A binder for this site on a DUF4406 domain-containing protein from Planctomycetota faces mixed chemistry. Its helices and loops place nonpolar side chains, which favor burial, among acidic ones, which are costly to take out of water.

Target sequence: MRKRVYISGPLTSSGNVRENLEAAMGAARALIEAGFAPFCPHLTYHVDPGEDIPHSTWMEIELPWVSVADGVLLLPGESVGADIECEHARQLGIPVFNSVADLVDHFTLKSAAA

Starting antibody Fv: VH: QVQLVQSGAELKKPGSSVKVSCKASGYDITGHDMNWVKQAPGQGLEWIGRIKALRGVTHYNQDFKDKATLTVDKSTNTAYMELSSLRSEDTAVYYCARGPDDLPLDWGQGTLVTVSS VL: DIQMTQSPSTLSASVGDRVTITCKASENISPFLSWYQQKPGKAPKLLIYGASILKTGVPSRFSGSGSGTDFTLTISSLQPDDFATYYCGQSYGNPFTFGQGTKVEVK

Predicted structure:
Amino acid sequence: MRKRVYISGPLTSSGNVRENLEAAMGAARALIEAGFAPFCPHLTYHVDPGEDIPHSTWMEIELPWVSVADGVLLLPGESVGADIECEHARQLGIPVFNSVADLVDHFTLKSAAA
Amino acid sequence: QVQLVQSGAELKKPGSSVKVSCKASGYDITGHDMNWVKQAPGQGLEWIGRIKALRGVTHYNQDFKDKATLTVDKSTNTAYMELSSLRSEDTAVYYCARGPDDLPLDWGQGTLVTVSS
Amino acid sequence: DIQMTQSPSTLSASVGDRVTITCKASENISPFLSWYQQKPGKAPKLLIYGASILKTGVPSRFSGSGSGTDFTLTISSLQPDDFATYYCGQSYGNPFTFGQGTKVEVK
């Protein structure tokens, strides 16, 4: 069964929503091709085109999904939401990676031999 | 480096209005919310509202919705707060504070607005 | 609106003391709690966000803890630079609300 990977990173930061979505979707594709089960919360951007849903509500939806992930992939960029997600993962002992390559190495290397 | 530089102190008469500026450097203001906060002399902090500069979406504290108007000028990377119908209880230091995800993170130096007859 | 109640309102302490400040929210806001430091004549400065995440550049003697409605700021060994007023704030709901402040002053 594929390891679950939560993709954490900015969405609305720097007025670059399109670039942030493209980066997150690119990461999701790379994880699929590497044999993982990615969760890309950035795709839920299209649920709320009017931006009526508070950031805290989105975090309440997203943090449970972090809790069930086998790992977190952290994308670059300033994001308070991503910082909270990564802290949550750390408190649960869920590893956080800054690249797909490091994530792949972790889950295919002997460090996971237990 | 993120910097927020606010306009200078203002001395105003009751009934007039004032427009406080907050010029951002080190980031594009469309990327983050701009918050405004009031601190009356010797008092704590009171959130006035927030503007999401990309679309101009605003959220106001209900206590300020008839007092304050928040705007942005993307071309000058500057946020504005206008206070109308000034009264003596509007005397305060006003701060702008930017941050992602609804969090006031980096703060301007503050602007003293004094309202006296 | 979500009320934030800080205690104590004023705290006298000496350099080297362990200082704790509490913040209670009127409803569950976890983890959307931040701590700010303000010195006279200066803007507030963010210390901690997400209840426990230390902002870059903030000394490690500062820590945040708590969940639900109850949150604590701890200064493990008070330094001269730490005499200031501290505010909690919540970003869970609109309006954003601050606690009334806690002044930490020299004993």
């Amino acid at each position: 069964m594929r390891k679950r990977v939560y993709i954490s990173g900015p969405l609305t930061s720097s007025g670059n929503v399109r670039e942030n979505l493209e980066a997150a979707m690119g990461a999701a594709r790379a994880l699929i091709e590497a044999g993982f089960a990615p969760f890309c919360p950035h795709l839920t951007y299209h649920v709320d085109p009017g931006e009526d849903i508070p950031h805290s509500t989105w975090m309440e939806i997203e943090l449970p999904w972090v809790s069930v992930a086998d790992g977190v992939l952290l994308l670059p960029g300033e994001s308070v939401g991503a910082d909270i997600e990564c802290e949550h993962a750390r408190q649960l002992g869920i590893p956080v990676f800054n690249s797909v390559a490091d994530l792949v190495d972790h889950f295919t290397l002997k460090s996971a031999a237990a | 480096q993120v910097q927020l530089v606010q306009s200078g102190a203002e001395l105003k008469k009751p009934g007039s209005s004032v427009k406080v500026s907050c010029k951002a450097s080190g980031y594009d203001i469309t990327g983050h919310d701009m918050n405004w906060v009031k601190q009356a002399p010797g008092q704590g902090l009171e959130w006035i509202g927030r503007i999401k500069a990309l679309r101009g979406v605003t959220h106001y504290n209900q206590d300020f919705k008839d007092k304050a108007t928040l705007t942005v000028d993307k071309s000058t990377n500057t946020a504005y707060m206008e206070l109308s119908s000034l009264r003596s209880e509007d005397t305060a230091v006003y701060y702008c504070a930017r941050g992602p995800d609804d969090l006031p993170l980096d703060w301007g130096q503050g602007t003293l607005v004094t309202v006296s007859s | 609106d979500i009320q934030m109640t800080q205690s104590p309102s004023t705290l006298s302490a000496s350099v080297g003391d362990r200082v704790t400040i509490t913040c209670k929210a009127s409803e569950n806001i976890s983890p959307f709690l931040s701590w700010y430091q303000q010195k006279p004549g200066k803007a507030p400065k963010l210390l901690i966000y997400g209840a426990s995440i230390l902002k870059t550049g903030v000394p490690s003697r500062f820590s945040g803890s708590g969940s639900g409605t109850d949150f604590t700021l701890t200064i493990s060994s008070l330094q001269p630079d730490d005499f200031a007023t501290y505010y909690c704030g919540q970003s869970y709901g609109n309006p954003f609300t601050f606690g009334q402040g806690t002044k930490v002053e020299v004993k």

Every structure and change in binding here is computed rather than measured. Numbering runs sequentially along each chain. Antibody residues are marked heavy or light, and unmarked residues belong to the target. Each mutant is made from and compared with the reference, the best design so far.

## Mutant 1

Problem: How does heavy R98N + light Y49H + light S52G + light I53V fare?

Solution: It scores far below the reference and cannot be placed reliably on the target. In the reference, heavy R98 forms a salt bridge with E78, light Y49 hydrogen-bonds to D83, and light I53 rests against D83, I84 and E87. Disturbing any of these could be costly.

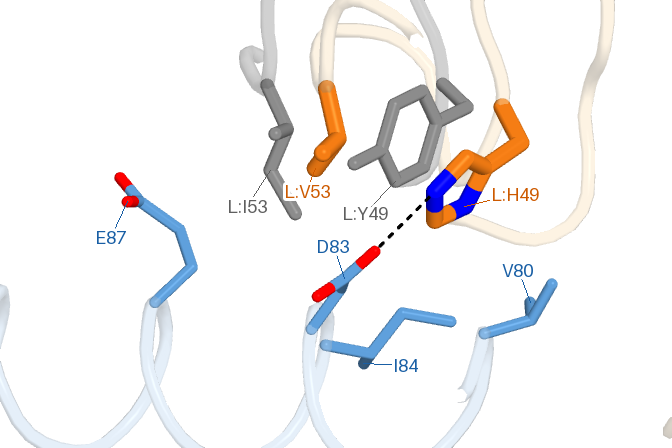
Light Y49H + light I53V beside V80, D83, I84 and E87, with old side chains gray, new ones orange and target residues blue. The close-ups each come from a single predicted structure, whose polar contacts are dashed; the text counts only contacts that most of the models share.

## Mutant 2

Problem: What follows from heavy V57I + heavy P100V + light N94F?

Solution: The set is predicted to be helpful and becomes the reference. Heavy V100 keeps proline's contact with V80 and adds E78, while heavy D102 gains contact with H55, perhaps because the loop is freer. Heavy I57 only grazes G50 and E51, and light F94 finds no lasting partner.

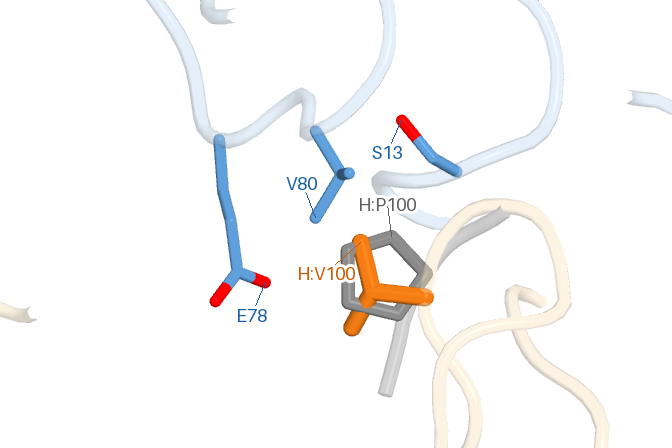
Heavy P100V beside S13, E78 and V80.

## Mutant 3

Problem: Where does heavy D101P + heavy D102L + heavy L105R + light F32R rank?

Solution: It scores far below the reference, with its placement uncertain. The two aspartates normally hydrogen-bond to the target backbone, which proline and leucine side chains cannot do. Light R32 also brings charge where phenylalanine meets nonpolar M59 and I84.

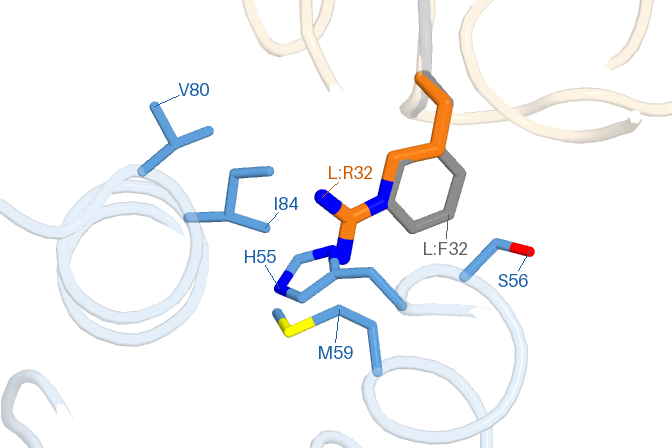
Light F32R, overlaid on the reference pose, beside H55, S56, M59, V80 and I84.

## Mutant 4

Problem: What does heavy R98V + heavy D102E + light Y92S do?

Solution: It is predicted to be very harmful. Heavy V98 loses the E78 salt bridge, and light S92 keeps a backbone bond to S56 but loses tyrosine's packing and E60 hydrogen bond. Heavy E102 retains the H55 contacts, so the other two substitutions seem likelier causes.

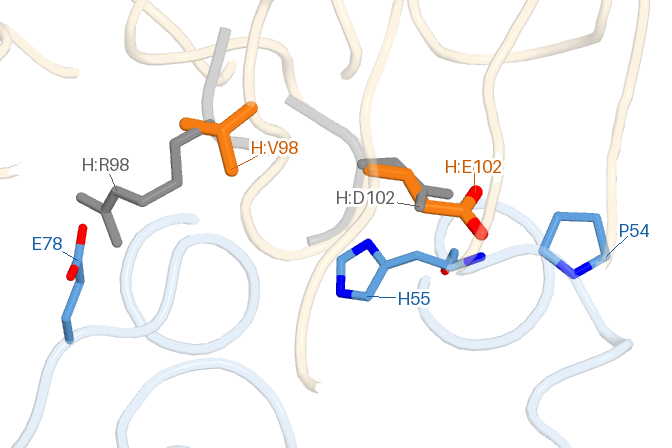
Heavy D102E + heavy R98V beside P54, H55 and E78.

## Mutant 5

Problem: How does heavy K52L + heavy R98S + light Y49V + light I53V compare?

Solution: It scores far below the reference and yields no trustworthy structure. The positive partners of E51 and E78 are gone, and the smaller valines probably cover less of the helix around D83.

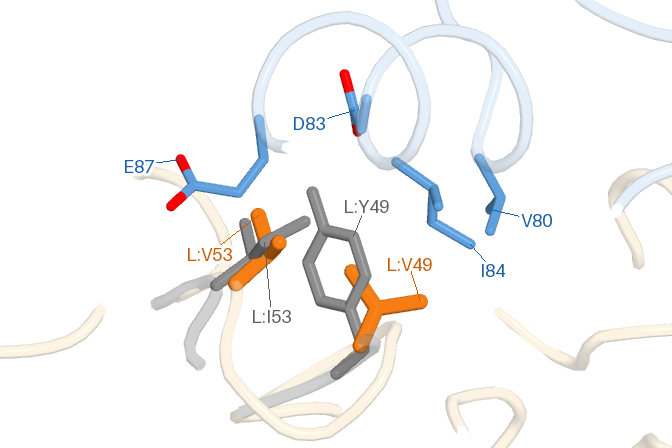
Light Y49V + light I53V beside V80, D83, I84 and E87.

## Mutant 6

Problem: What happens with heavy D102E + light F32Y + light Y49M?

Solution: The combination is predicted to be very harmful. Light M49 still touches V80 and D83 but lacks the hydroxyl that bonds to D83. Light Y32 loses contact with I84, and the salt bridge from heavy R55 to E51 disappears. Heavy E102 holds H55 and adds P54.

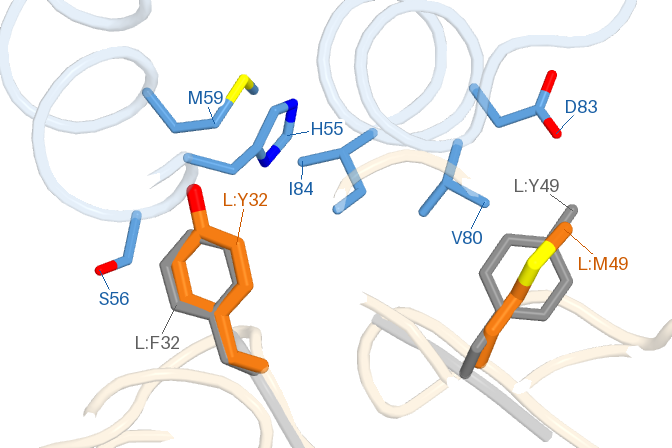
Light F32Y + light Y49M beside S56, M59, V80, D83 and I84.

## Mutant 7

Problem: How does heavy I57L + heavy D102E + light F32Y fare?

Solution: It scores below the reference. The longer heavy E102 misses the H55 backbone bond here, while light Y32 keeps phenylalanine's partners and heavy L57 stays marginal. The drop is smaller than in mutant 6, which shares two substitutions, suggesting that light Y49 matters.

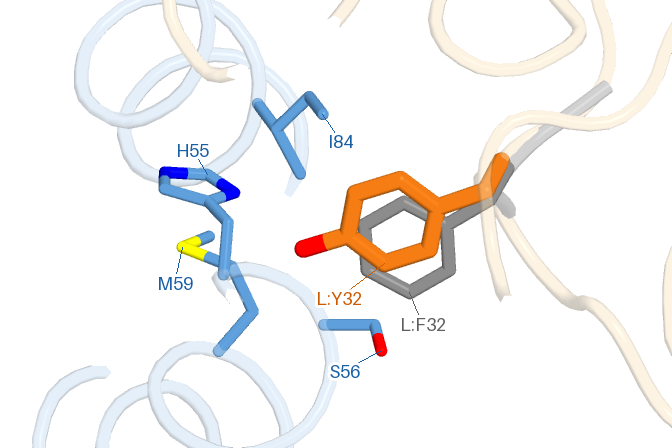
Light F32Y beside H55, S56, M59 and I84.

## Mutant 8

Problem: What is the effect of heavy V100R + heavy D101G + light F32L?

Solution: This mutant scores far below the reference. Heavy R100 gains a salt bridge with E78, but heavy G101 gives up packing and hydrogen bonds to S79 and the V80 and G81 backbone. Light L32 falls short of I84. The new charge pair apparently cannot repay these losses.

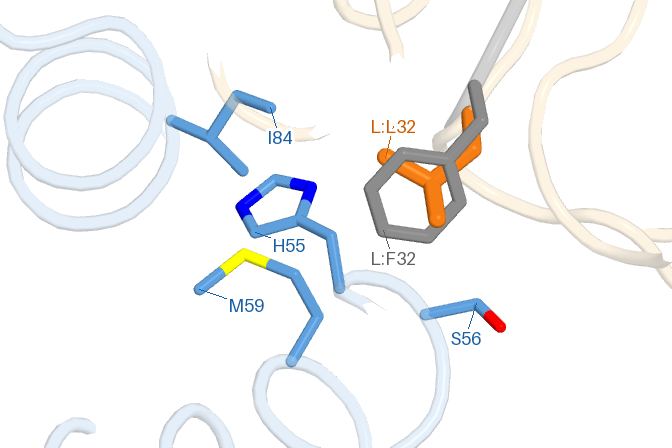
Light F32L beside H55, S56, M59 and I84.

## Mutant 9

Problem: Where does heavy H32N + heavy A53P + light P31I + light S91N rank?

Solution: It scores above the reference and replaces it. Heavy N32 trades packing against S13 for a hydrogen bond to its backbone, and light I31 settles against I84, which proline only brushes. Either could explain the gain. Heavy P53 has no stable target contact, and light N91 just reaches S56.

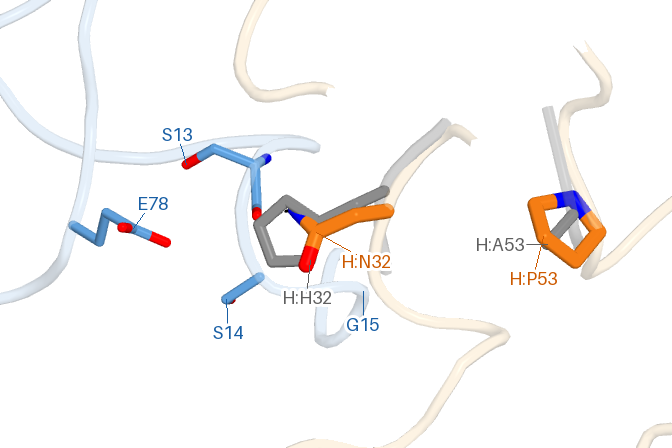
Heavy H32N + heavy A53P beside S13, S14, G15 and E78.

## Mutant 10

Problem: What does heavy T30F + heavy N32G + heavy V100K do?

Solution: Together these are predicted to be harmful. Heavy G32 loses the S13 backbone bond. Heavy K100 supplies one but leaves V80, probably sacrificing useful nonpolar contact. Heavy F30, like the threonine before it, does not engage the target.

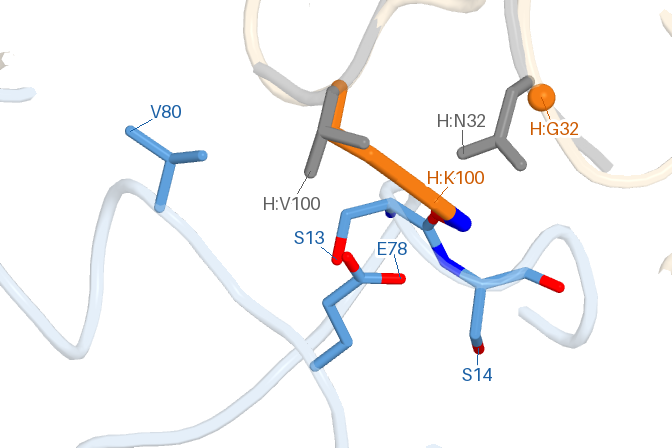
Heavy V100K + heavy N32G beside S13, S14, E78 and V80.

## Mutant 11

Problem: How does heavy L103Y + light N91L + light Y92K compare?

Solution: It scores below the reference. Light K92 forms a salt bridge with E60 but loses the ring's packing against S56 and E60, perhaps a poor trade. Heavy Y103 gains contact with I84 as light I31 loses it, and light L91 remains peripheral.

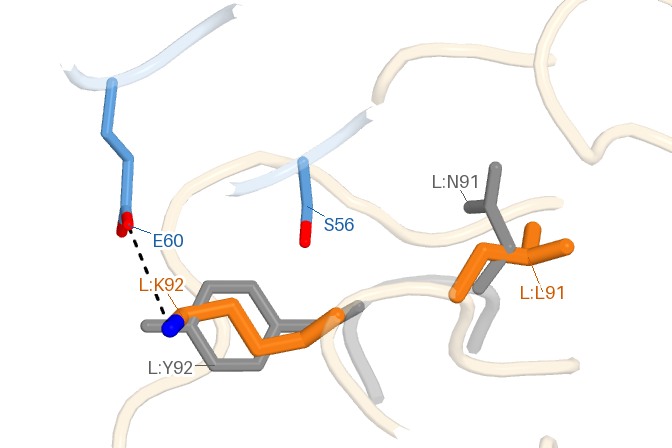
Light Y92K + light N91L beside S56 and E60.

## Mutant 12

Problem: What follows from heavy D101Y + light S52Q + light Y92T?

Solution: The set is predicted to be very harmful. Heavy Y101 reaches M59 but no longer hydrogen-bonds to the V80 and G81 backbone, and light T92 lets go of E60. These losses seem to outweigh a new hydrogen bond from light Q52 to Q91.

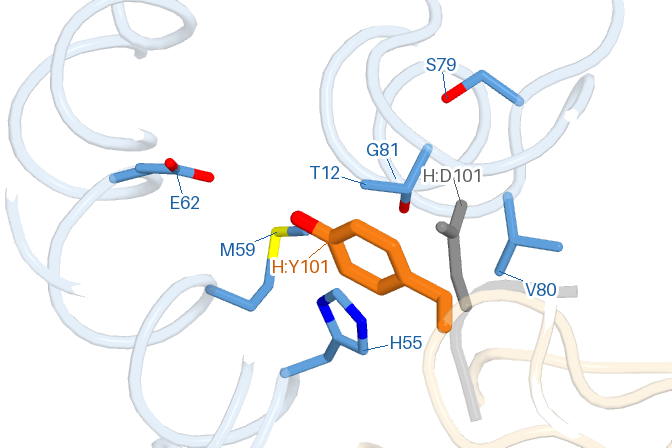
Heavy D101Y beside H55, M59, V80 and G81.

## Mutant 13

Problem: What happens with heavy N32T + heavy D102N + light G50S + light S52A?

Solution: The result scores far below the reference. Heavy T32 touches S14 instead of bonding to the S13 backbone, and neutral heavy N102 loses the H55 backbone bond. Light S50 presses closer to I84, apparently too little to compensate, while light A52 loses only faint contacts.

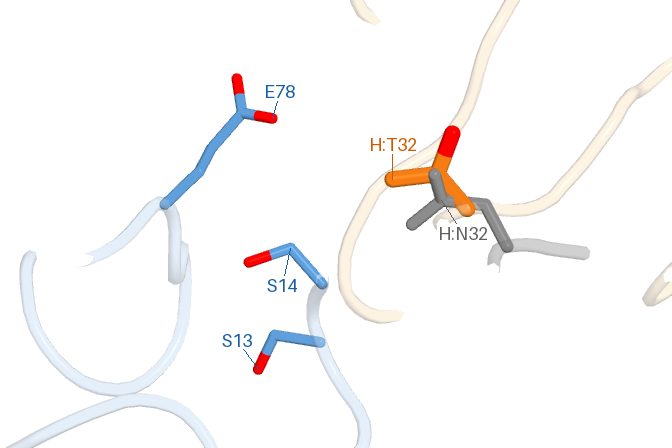
Heavy N32T beside S13, S14 and E78.

## Mutant 14

Problem: How does heavy G31D + light S30N + light P95T fare?

Solution: Scoring above the reference, it is carried forward. Light N30 hydrogen-bonds to E60, which the shorter serine scarcely reaches, and heavy D31 exchanges a backbone bond with G15 for packing. Light T95 has no steady partner but may reshape its loop, since light G93 now bonds to S56 and light F94 meets D52. Heavy K52 loses its E51 salt bridge.

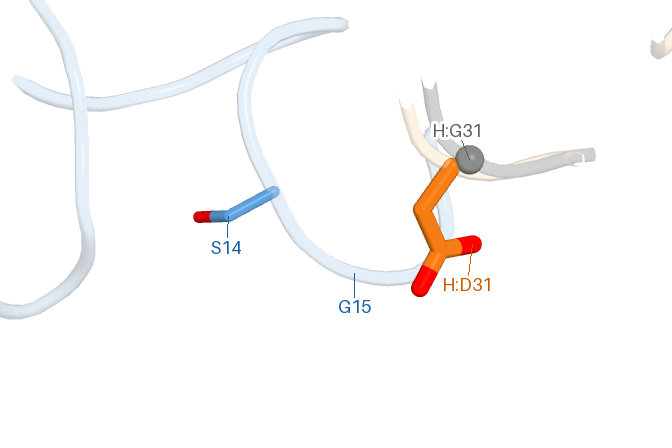
Heavy G31D beside S14 and G15.

## Mutant 15

Problem: What is the effect of heavy I57V + heavy D101H + light G93S?

Solution: It is predicted to be very harmful. Heavy H101 bonds to H55 and the G81 backbone but loses the bonds to S13 and the V80 backbone, suggesting that its ring poorly replaces a carboxylate. Heavy V57 loosens contact with E51, and the S56 backbone bond shifts from light position 93 to light Y92.

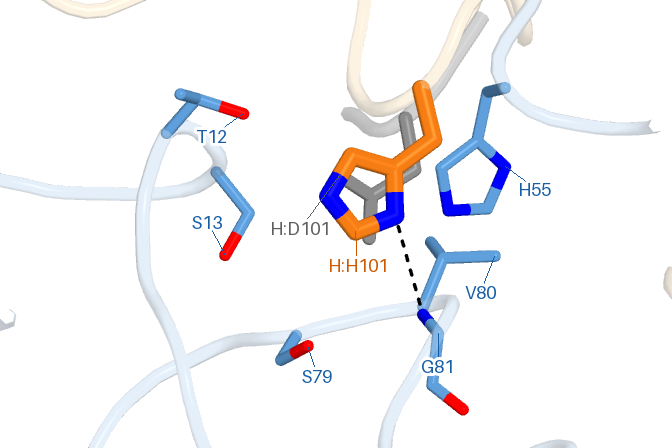
Heavy D101H beside S13, H55, V80 and G81.

## What the target wants

The best design combines mutants 2, 9 and 14 and scores far above the start, with a confidently modelled interface.

Final sequence: VH: QVQLVQSGAELKKPGSSVKVSCKASGYDITDNDMNWVKQAPGQGLEWIGRIKPLRGITHYNQDFKDKATLTVDKSTNTAYMELSSLRSEDTAVYYCARGVDDLPLDWGQGTLVTVSS VL: DIQMTQSPSTLSASVGDRVTITCKASENINIFLSWYQQKPGKAPKLLIYGASILKTGVPSRFSGSGSGTDFTLTISSLQPDDFATYYCGQNYGFTFTFGQGTKVEVK

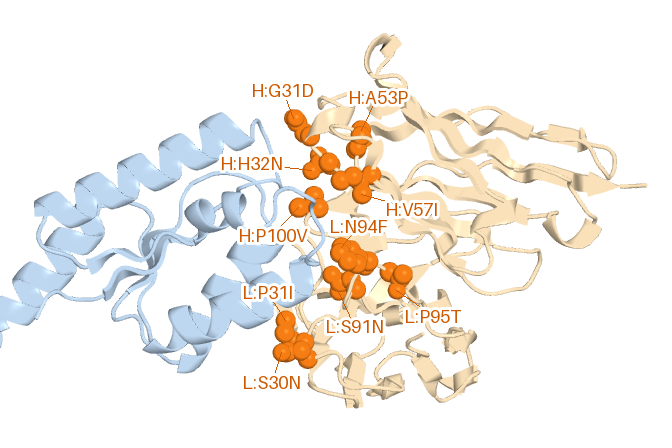
The final complex, with the target pale blue, the binder pale orange and side chains that differ from the start as orange spheres.

Because substitutions always come in groups, individual roles are inferred. The predictions favor aspartate at heavy 101, whose carboxylate suits the backbone amides at the helix beginning with V80 and G81. They also favor arginine at heavy 98 to pair with E78, and tyrosine at light 49 to cover V80 and bond to D83. Every mutant replacing one of these scores far below its reference.

Around that core, the predictions favor phenylalanine at light 32 against S56 and M59, tyrosine at light 92 against S56 and E60, and retaining aspartate at heavy 102. Branched nonpolar residues suit heavy 100 and 103 near V80, and light 31 and 53 near I84. Asparagines at heavy 32 and light 30 supply hydrogen bonds to S13 and E60. The predictions argue against giving up the core hydrogen bonds for extra bulk, or placing positive charges at the packing positions heavy 100, light 32 and light 92, even where a salt bridge results.